Fitting a nanobody to a DUF2141 protein

A tryptophan, with the largest ring system of any amino acid, sits in a helical stretch of our target, a DUF2141 domain-containing protein from Salinimicrobium. The site around it also includes lysines, methionines and loops rich in glycine and proline. We follow a nanobody against this site as a script tries swaps, each time on the best design so far. Every structure and effect on binding here is a computed estimate, and none has been measured.

The target, possibly one domain of a larger protein: MKNLIYLAFLFLSLGSQAQSADLSVEVSNVSGTKGIVIFSLFNKKNFMGPSPLSSLRAKIKDGLASASFKDLKPGEYGVIALHDKNENGKMDYSVQGMPLEDYGVSNNTLTFGPPQWEDAAFIIESKDKELKIRF

The starting nanobody: QVKLQESGGGLVQPGESLTLSCAVSVRIFSYYYLGWYRQAPGKQREMVASISSNGITDYLDSVKGRFTVSRDNTKNTVKLQMNSLKPEDTAIYYCNAYLPFGPPDGDYWGQGTQVTVSS

Modelled complex:
Amino acid sequence: MKNLIYLAFLFLSLGSQAQSADLSVEVSNVSGTKGIVIFSLFNKKNFMGPSPLSSLRAKIKDGLASASFKDLKPGEYGVIALHDKNENGKMDYSVQGMPLEDYGVSNNTLTFGPPQWEDAAFIIESKDKELKIRF
Amino acid sequence: QVKLQESGGGLVQPGESLTLSCAVSVRIFSYYYLGWYRQAPGKQREMVASISSNGITDYLDSVKGRFTVSRDNTKNTVKLQMNSLKPEDTAIYYCNAYLPFGPPDGDYWGQGTQVTVSS
């Protein structure tokens, strides 16, 4: 009995082998050639906050911008893509407080109001993953 | 113009509770990522609690289970319930409102409210 329980614990601990995976992200409908695209990677607790897990800048070529987040641990993530037209590293807002720049969300779910984690979340496991985000 | 006004600070004994409140005068409050930060004398300002536009919370490890952050999108307020207060919680507490993709340290801060826990 003890040995069988001990072996079951060993198998459970081995079954969750920590691997890393790369996440490729792409926007293919960027308007114009001005600026860059910023891809920001989040977990649930920091979604849309000031401290993303990682941010990558991508040049725009023929309406396309892409980047790769390397060595991600298994877990839930969300990605926001922002067309930073004036390269100031942030979203520009009007004097009335409305966003002035294009952005997209992982899974491409359209919502009224701010992006929701439940709609943006995706799972990274052991395989590399590709996301196509639309503006 | 954005204005943040904290209230609810004061002097308390160890083990007691305080509720901090922050009124945030902004147009699209529901978009803001809100937080409470604190700064003790001679220390760097640190995040204590945050709450996303989706209501998802995060906490400094040392306050987990004792502090609760909440927001009311109809009253444009964010609150910090602080239970089981300890002398090490003594600090000026600042309300912060961050508009997504703004500067890392946020654009909008309150003036702060003093919390003092007797030793």

Residues are numbered sequentially along each chain, without any antibody numbering scheme. At the start, the nanobody's second binding loop, CDR2, lies by that tryptophan, the target's Trp117. CDR1 meets several target loops, while CDR3 reaches a greasy patch around the target's Met48, Ile80 and Met91.

We begin in CDR3 with glycine 102 to glutamate, and predicted affinity is about the same. Glycine only grazes the target's Lys90, whereas glutamate rests against it, though without forming a salt bridge. Small contacts come and go elsewhere, and the starting design stays.

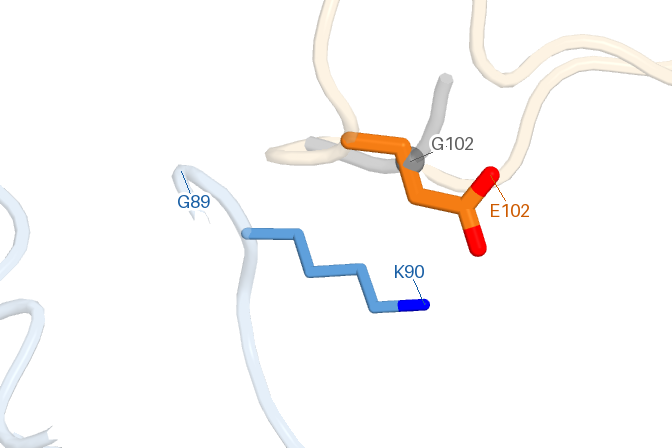
Glycine 102 to glutamate near the target's Gly89 and Lys90, with the old side chain gray, the new one orange and target residues blue. Dashes in these pictures mark polar contacts in a single prediction; the text follows the consensus of the predictions, so the two can differ.

In CDR1, tyrosine 31 to phenylalanine leaves the calculation indifferent. Both rings lie against the target's Gly113 and Pro114, which suggests that the hydroxyl adds little. Tyrosine is kept.

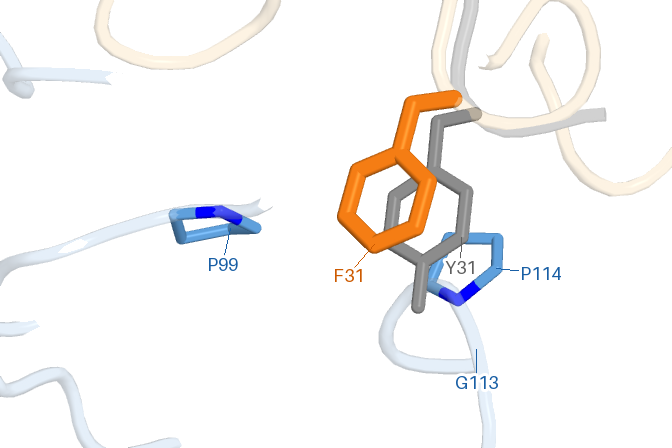
Tyrosine 31 to phenylalanine, with the target's Pro99, Gly113 and Pro114.

Serine 53 to arginine, in CDR2, is expected to give a weaker binder. The small serine sits against the target's Pro114, and with arginine there is no reliable placement of the nanobody. A long, charged side chain may simply lack room here.

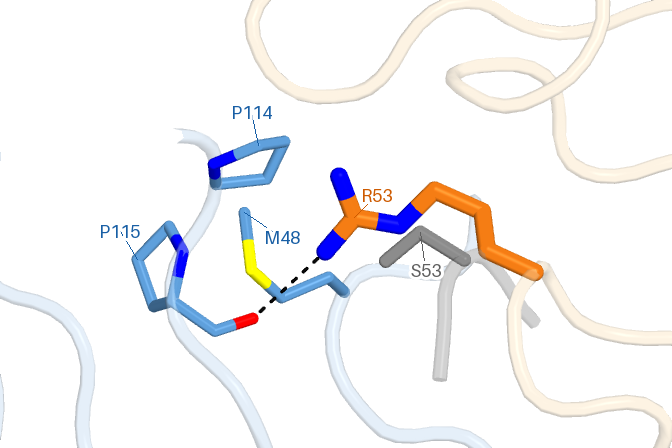
Serine 53 to arginine, with the target's Met48, Pro114 and Pro115.

Further along CDR2, isoleucine 56 to leucine is disfavored. Isoleucine touches the target's Lys44 and Trp117, while the leucine variant has no dependable pose. The two side chains are equally large and similarly greasy, so shape is the likely issue.

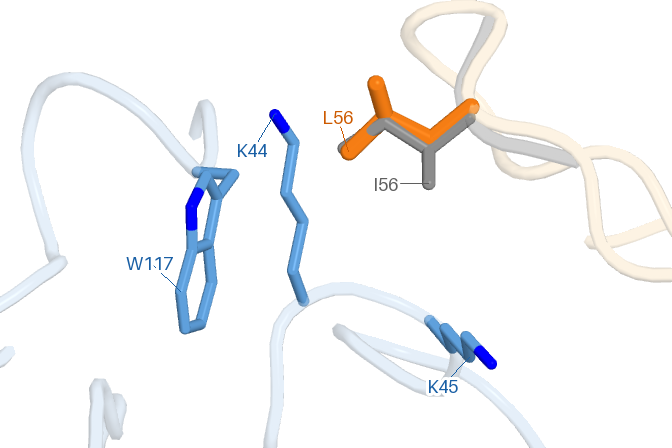
Isoleucine 56 to leucine, with the target's Lys44, Lys45 and Trp117.

With aspartate 58 to alanine, predicted affinity is lower. This CDR2 aspartate lies against the target's Lys45 and forms a salt bridge with it. Alanine cannot pair with that positive charge, which plausibly explains why the modelled complex becomes uncertain.

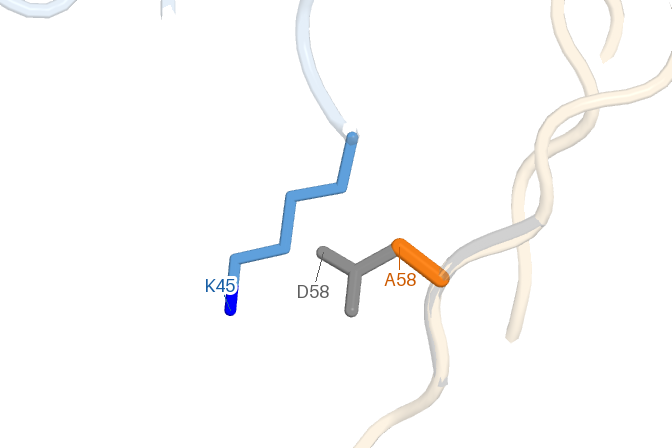
Aspartate 58 to alanine, laid onto the earlier design's pose, beside the target's Lys45.

The next step, isoleucine 56 to asparagine, also lowers predicted affinity. No trustworthy pose emerges. A small polar amide is probably a poor partner for the ring of the target's Trp117 and the hydrocarbon stem of its Lys44, so isoleucine stays.

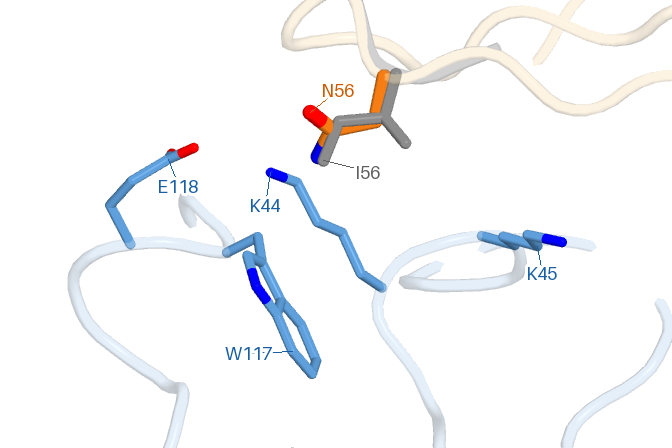
Isoleucine 56 to asparagine, with the target's Lys44, Lys45, Trp117 and Glu118.

Tyrosine 31 to asparagine is expected to make a much weaker binder. The ring that covered the target's Gly113 and Pro114 is gone, and the nanobody's position is no longer clear. Since phenylalanine was tolerated, the ring seems to be what matters, and aromatic faces often stack well against proline.

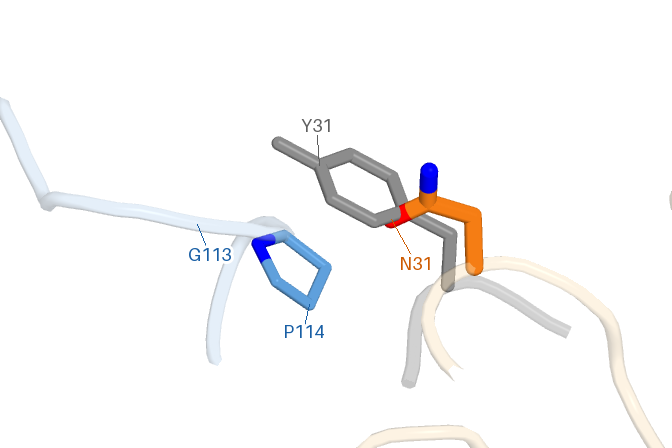
Tyrosine 31 to asparagine, laid onto the earlier design's pose, with the target's Gly113 and Pro114.

Back in CDR2, asparagine 54 to glutamate is strongly favored by the calculation. Asparagine hydrogen bonds to the target's Gln116 and to the backbone of Pro115 and Trp117. Glutamate keeps only the Trp117 bond, while still leaning on Gln116. Elsewhere, the nanobody's Arg27 and Tyr31 gain hydrogen bonds to the target's backbone, and its Ile56 loses touch with Trp117.

A charged carboxylate can be a strong acceptor for a backbone NH, so the remaining bond may be a better one, but the contacts alone do not explain so large a gain. The Glu54 variant becomes the best design so far.

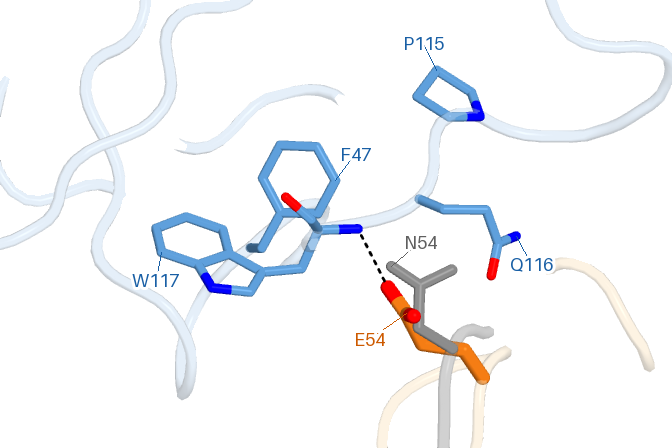
Asparagine 54 to glutamate, with the target's Phe47, Pro115, Gln116 and Trp117.

Proline 100 to arginine, in CDR3, gives higher predicted affinity. Proline touches the target's Met48, and its backbone bonds to Tyr93. Arginine keeps the Met48 contact, reaches Phe42 and hydrogen bonds to the backbone of Gly49. It probably suits this spot because its long stem can lie along greasy residues while its tip finds a polar partner.

The pose shifts too. The nanobody's Gly102 takes over the bond to the target's Tyr93, Glu54 settles against Trp117, and the backbone bonds just gained by Arg27 and Tyr31 disappear. Arg100 is carried forward alongside Glu54.

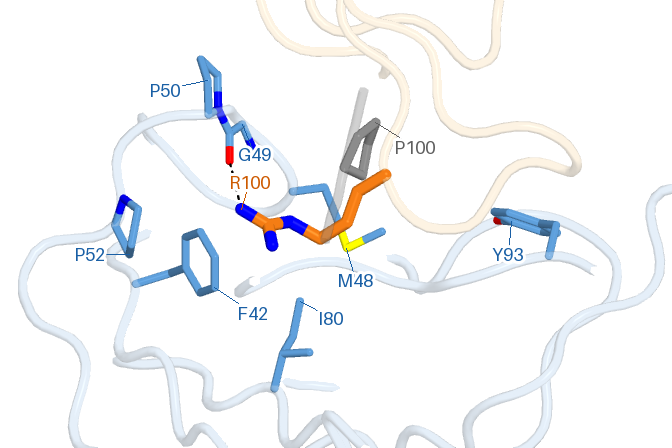
Proline 100 to arginine, with target residues including Phe42, Met48, Gly49 and Tyr93.

Next door, phenylalanine 101 to valine is disfavored. The ring nestles among the target's Ile80, Leu82, Met91 and Tyr103. Valine keeps the latter two and picks up Met48 and Pro115, but loses Ile80 and Leu82, both on strands. It appears too short to fill this hydrophobic pocket, and phenylalanine remains.

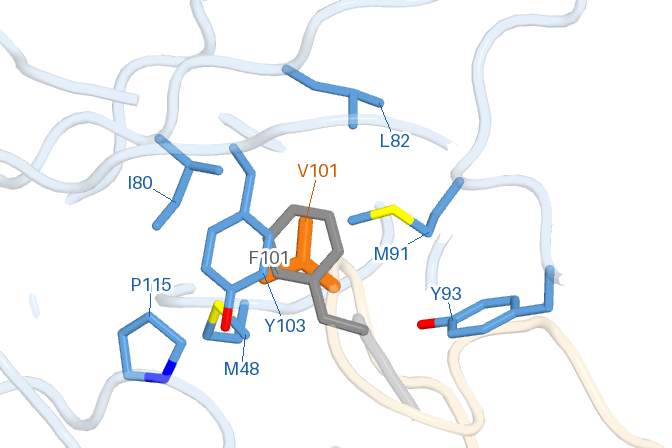
Phenylalanine 101 to valine, with target residues including Ile80, Leu82, Met91 and Tyr103.

Threonine 57 to glutamine makes no real difference to predicted affinity. Either CDR2 side chain merely brushes the target's Lys45. The nanobody's Asp105 gains a hydrogen bond to the backbone of the target's Met91, to no evident benefit, and the swap is dropped.

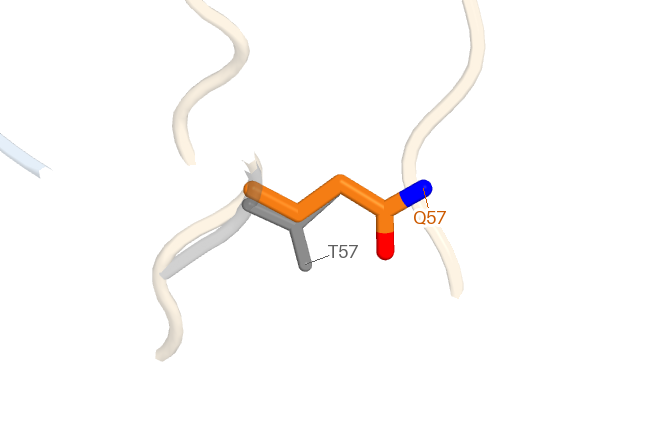
Threonine 57 to glutamine, with no target residue close enough to be drawn.

After glutamate 54 to valine, predicted affinity is far lower. Glutamate lies against the target's Gln116 and Trp117 and bonds to the Trp117 backbone, whereas valine hardly reaches Gln116. Asparagine and glutamate can both make that bond and valine cannot, so this position seems to need a polar tip with enough reach. Glu54 stays.

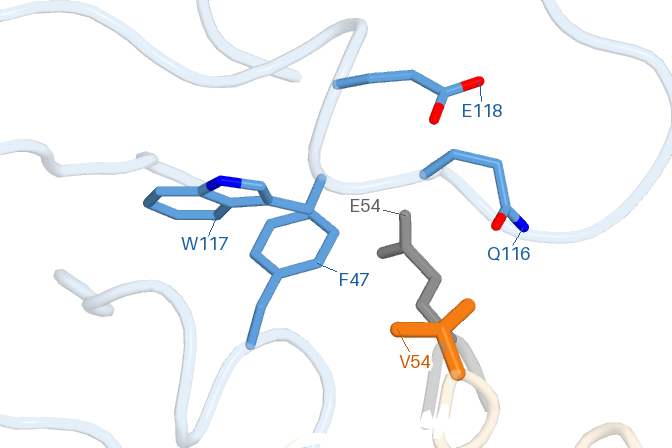
Glutamate 54 to valine, with the target's Phe47, Gln116, Trp117 and Glu118.

In CDR1, tyrosine 33 to valine is heavily disfavored. Tyrosine spreads across the target's Asn46, Gly49 and Pro50 and hydrogen bonds to the backbone of Lys45. Valine has neither the broad face nor the hydroxyl, and no convincing pose is found. This swap cannot tell us which loss matters more.

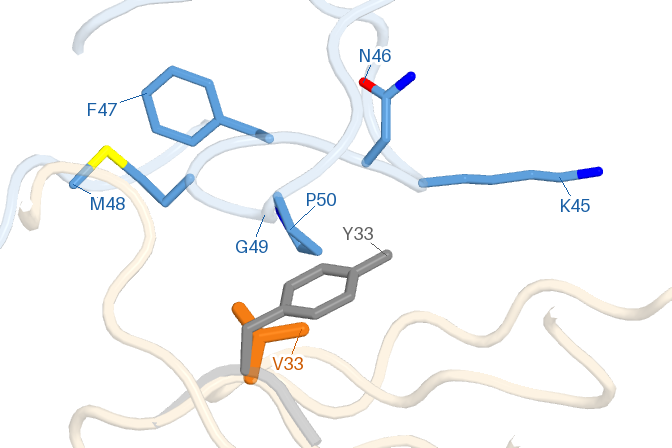
Tyrosine 33 to valine, laid onto the earlier design's pose, with the target's Lys45 through Pro50.

Isoleucine 28 to methionine together with isoleucine 56 to phenylalanine is expected to yield a stronger binder. At this stage, neither side chain at CDR1 position 28 has a steady contact with the target. At position 56, isoleucine touches the target's Lys44 and Lys45, while phenylalanine touches Lys44 and Trp117. An unfavorable approach between the nanobody's Lys64 and the target's Lys45 also disappears.

An aromatic ring is a natural neighbor for tryptophan and may offer a fit that leucine and asparagine could not. Neither swap is tested alone, however, so the gain belongs to the pair. Both join the best design so far.

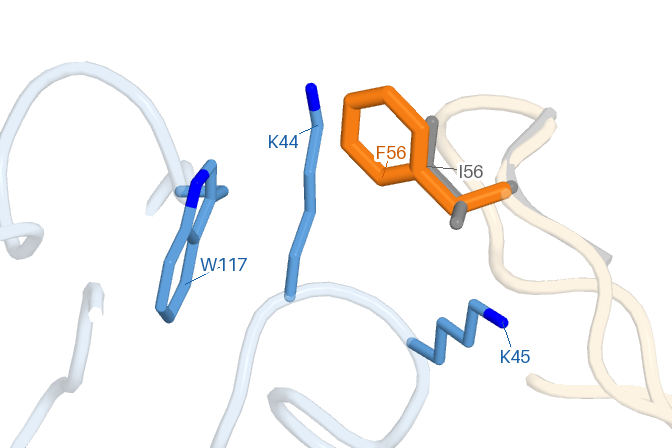
Isoleucine 56 to phenylalanine, with the target's Lys44, Lys45 and Trp117.

Arginine 100 to proline, combined with glycine 102 to tryptophan, lowers predicted affinity. Proline keeps the target's Met48 but gives up Phe42 and the bond to Gly49. Tryptophan preserves the backbone bond to the target's Tyr93 and adds contact with Gly113 and Pro114. Elsewhere, the nanobody's Asp58 loses its salt bridge and Asp105 loses a hydrogen bond to Tyr93. The result fits the earlier preference for arginine, but the two swaps cannot be separated, and neither is kept.

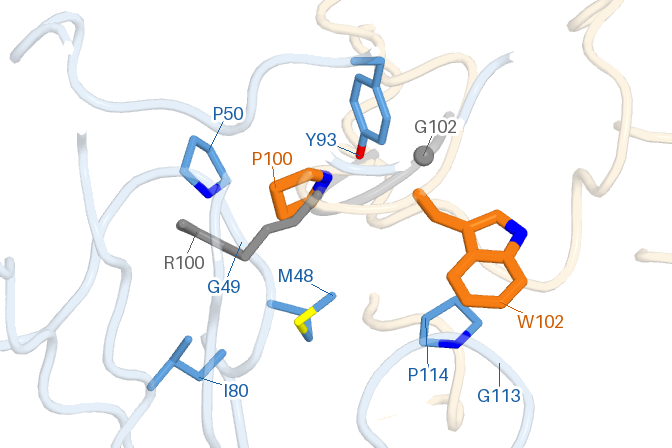
Arginine 100 to proline and glycine 102 to tryptophan, with target residues including Met48, Gly49, Tyr93, Gly113 and Pro114.

The best design overall carries Met28, Glu54, Phe56 and Arg100. Its interface is confidently modelled, and its predicted affinity is far higher than that of the starting nanobody.

The final sequence: QVKLQESGGGLVQPGESLTLSCAVSVRMFSYYYLGWYRQAPGKQREMVASISSEGFTDYLDSVKGRFTVSRDNTKNTVKLQMNSLKPEDTAIYYCNAYLRFGPPDGDYWGQGTQVTVSS

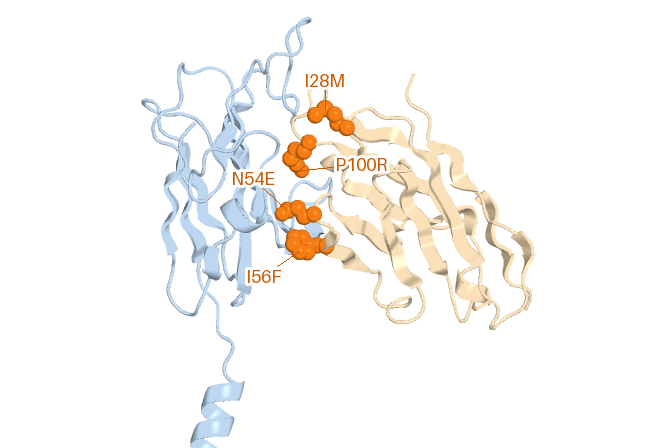
The whole final complex, with the target pale blue, the nanobody pale orange and the side chains that differ from the start as orange spheres.

For this target, the predictions favor aromatic rings on the binder at position 31, against the target's Pro114, at 33, over its Gly49 and Pro50, and at 101, in the pocket lined by its Ile80, Met91 and Tyr103. They favor glutamate at 54 to meet the target's Trp117 backbone, aspartate at 58 to pair with its Lys45, and arginine at 100 to span its Phe42, Met48 and Gly49. Phenylalanine at 56 looks suited to the target's Lys44 and Trp117, though it is only tested alongside Met28.

The calculations argue against trading the rings for small side chains, removing either acid, putting arginine in place of the small serine at 53, or using leucine or asparagine at 56. Glutamine at 57 and glutamate at 102 bring no predicted gain. The favored binder covers the target's prolines and greasy patches with broad side chains, and sets polar tips where they can reach its backbone or Lys45.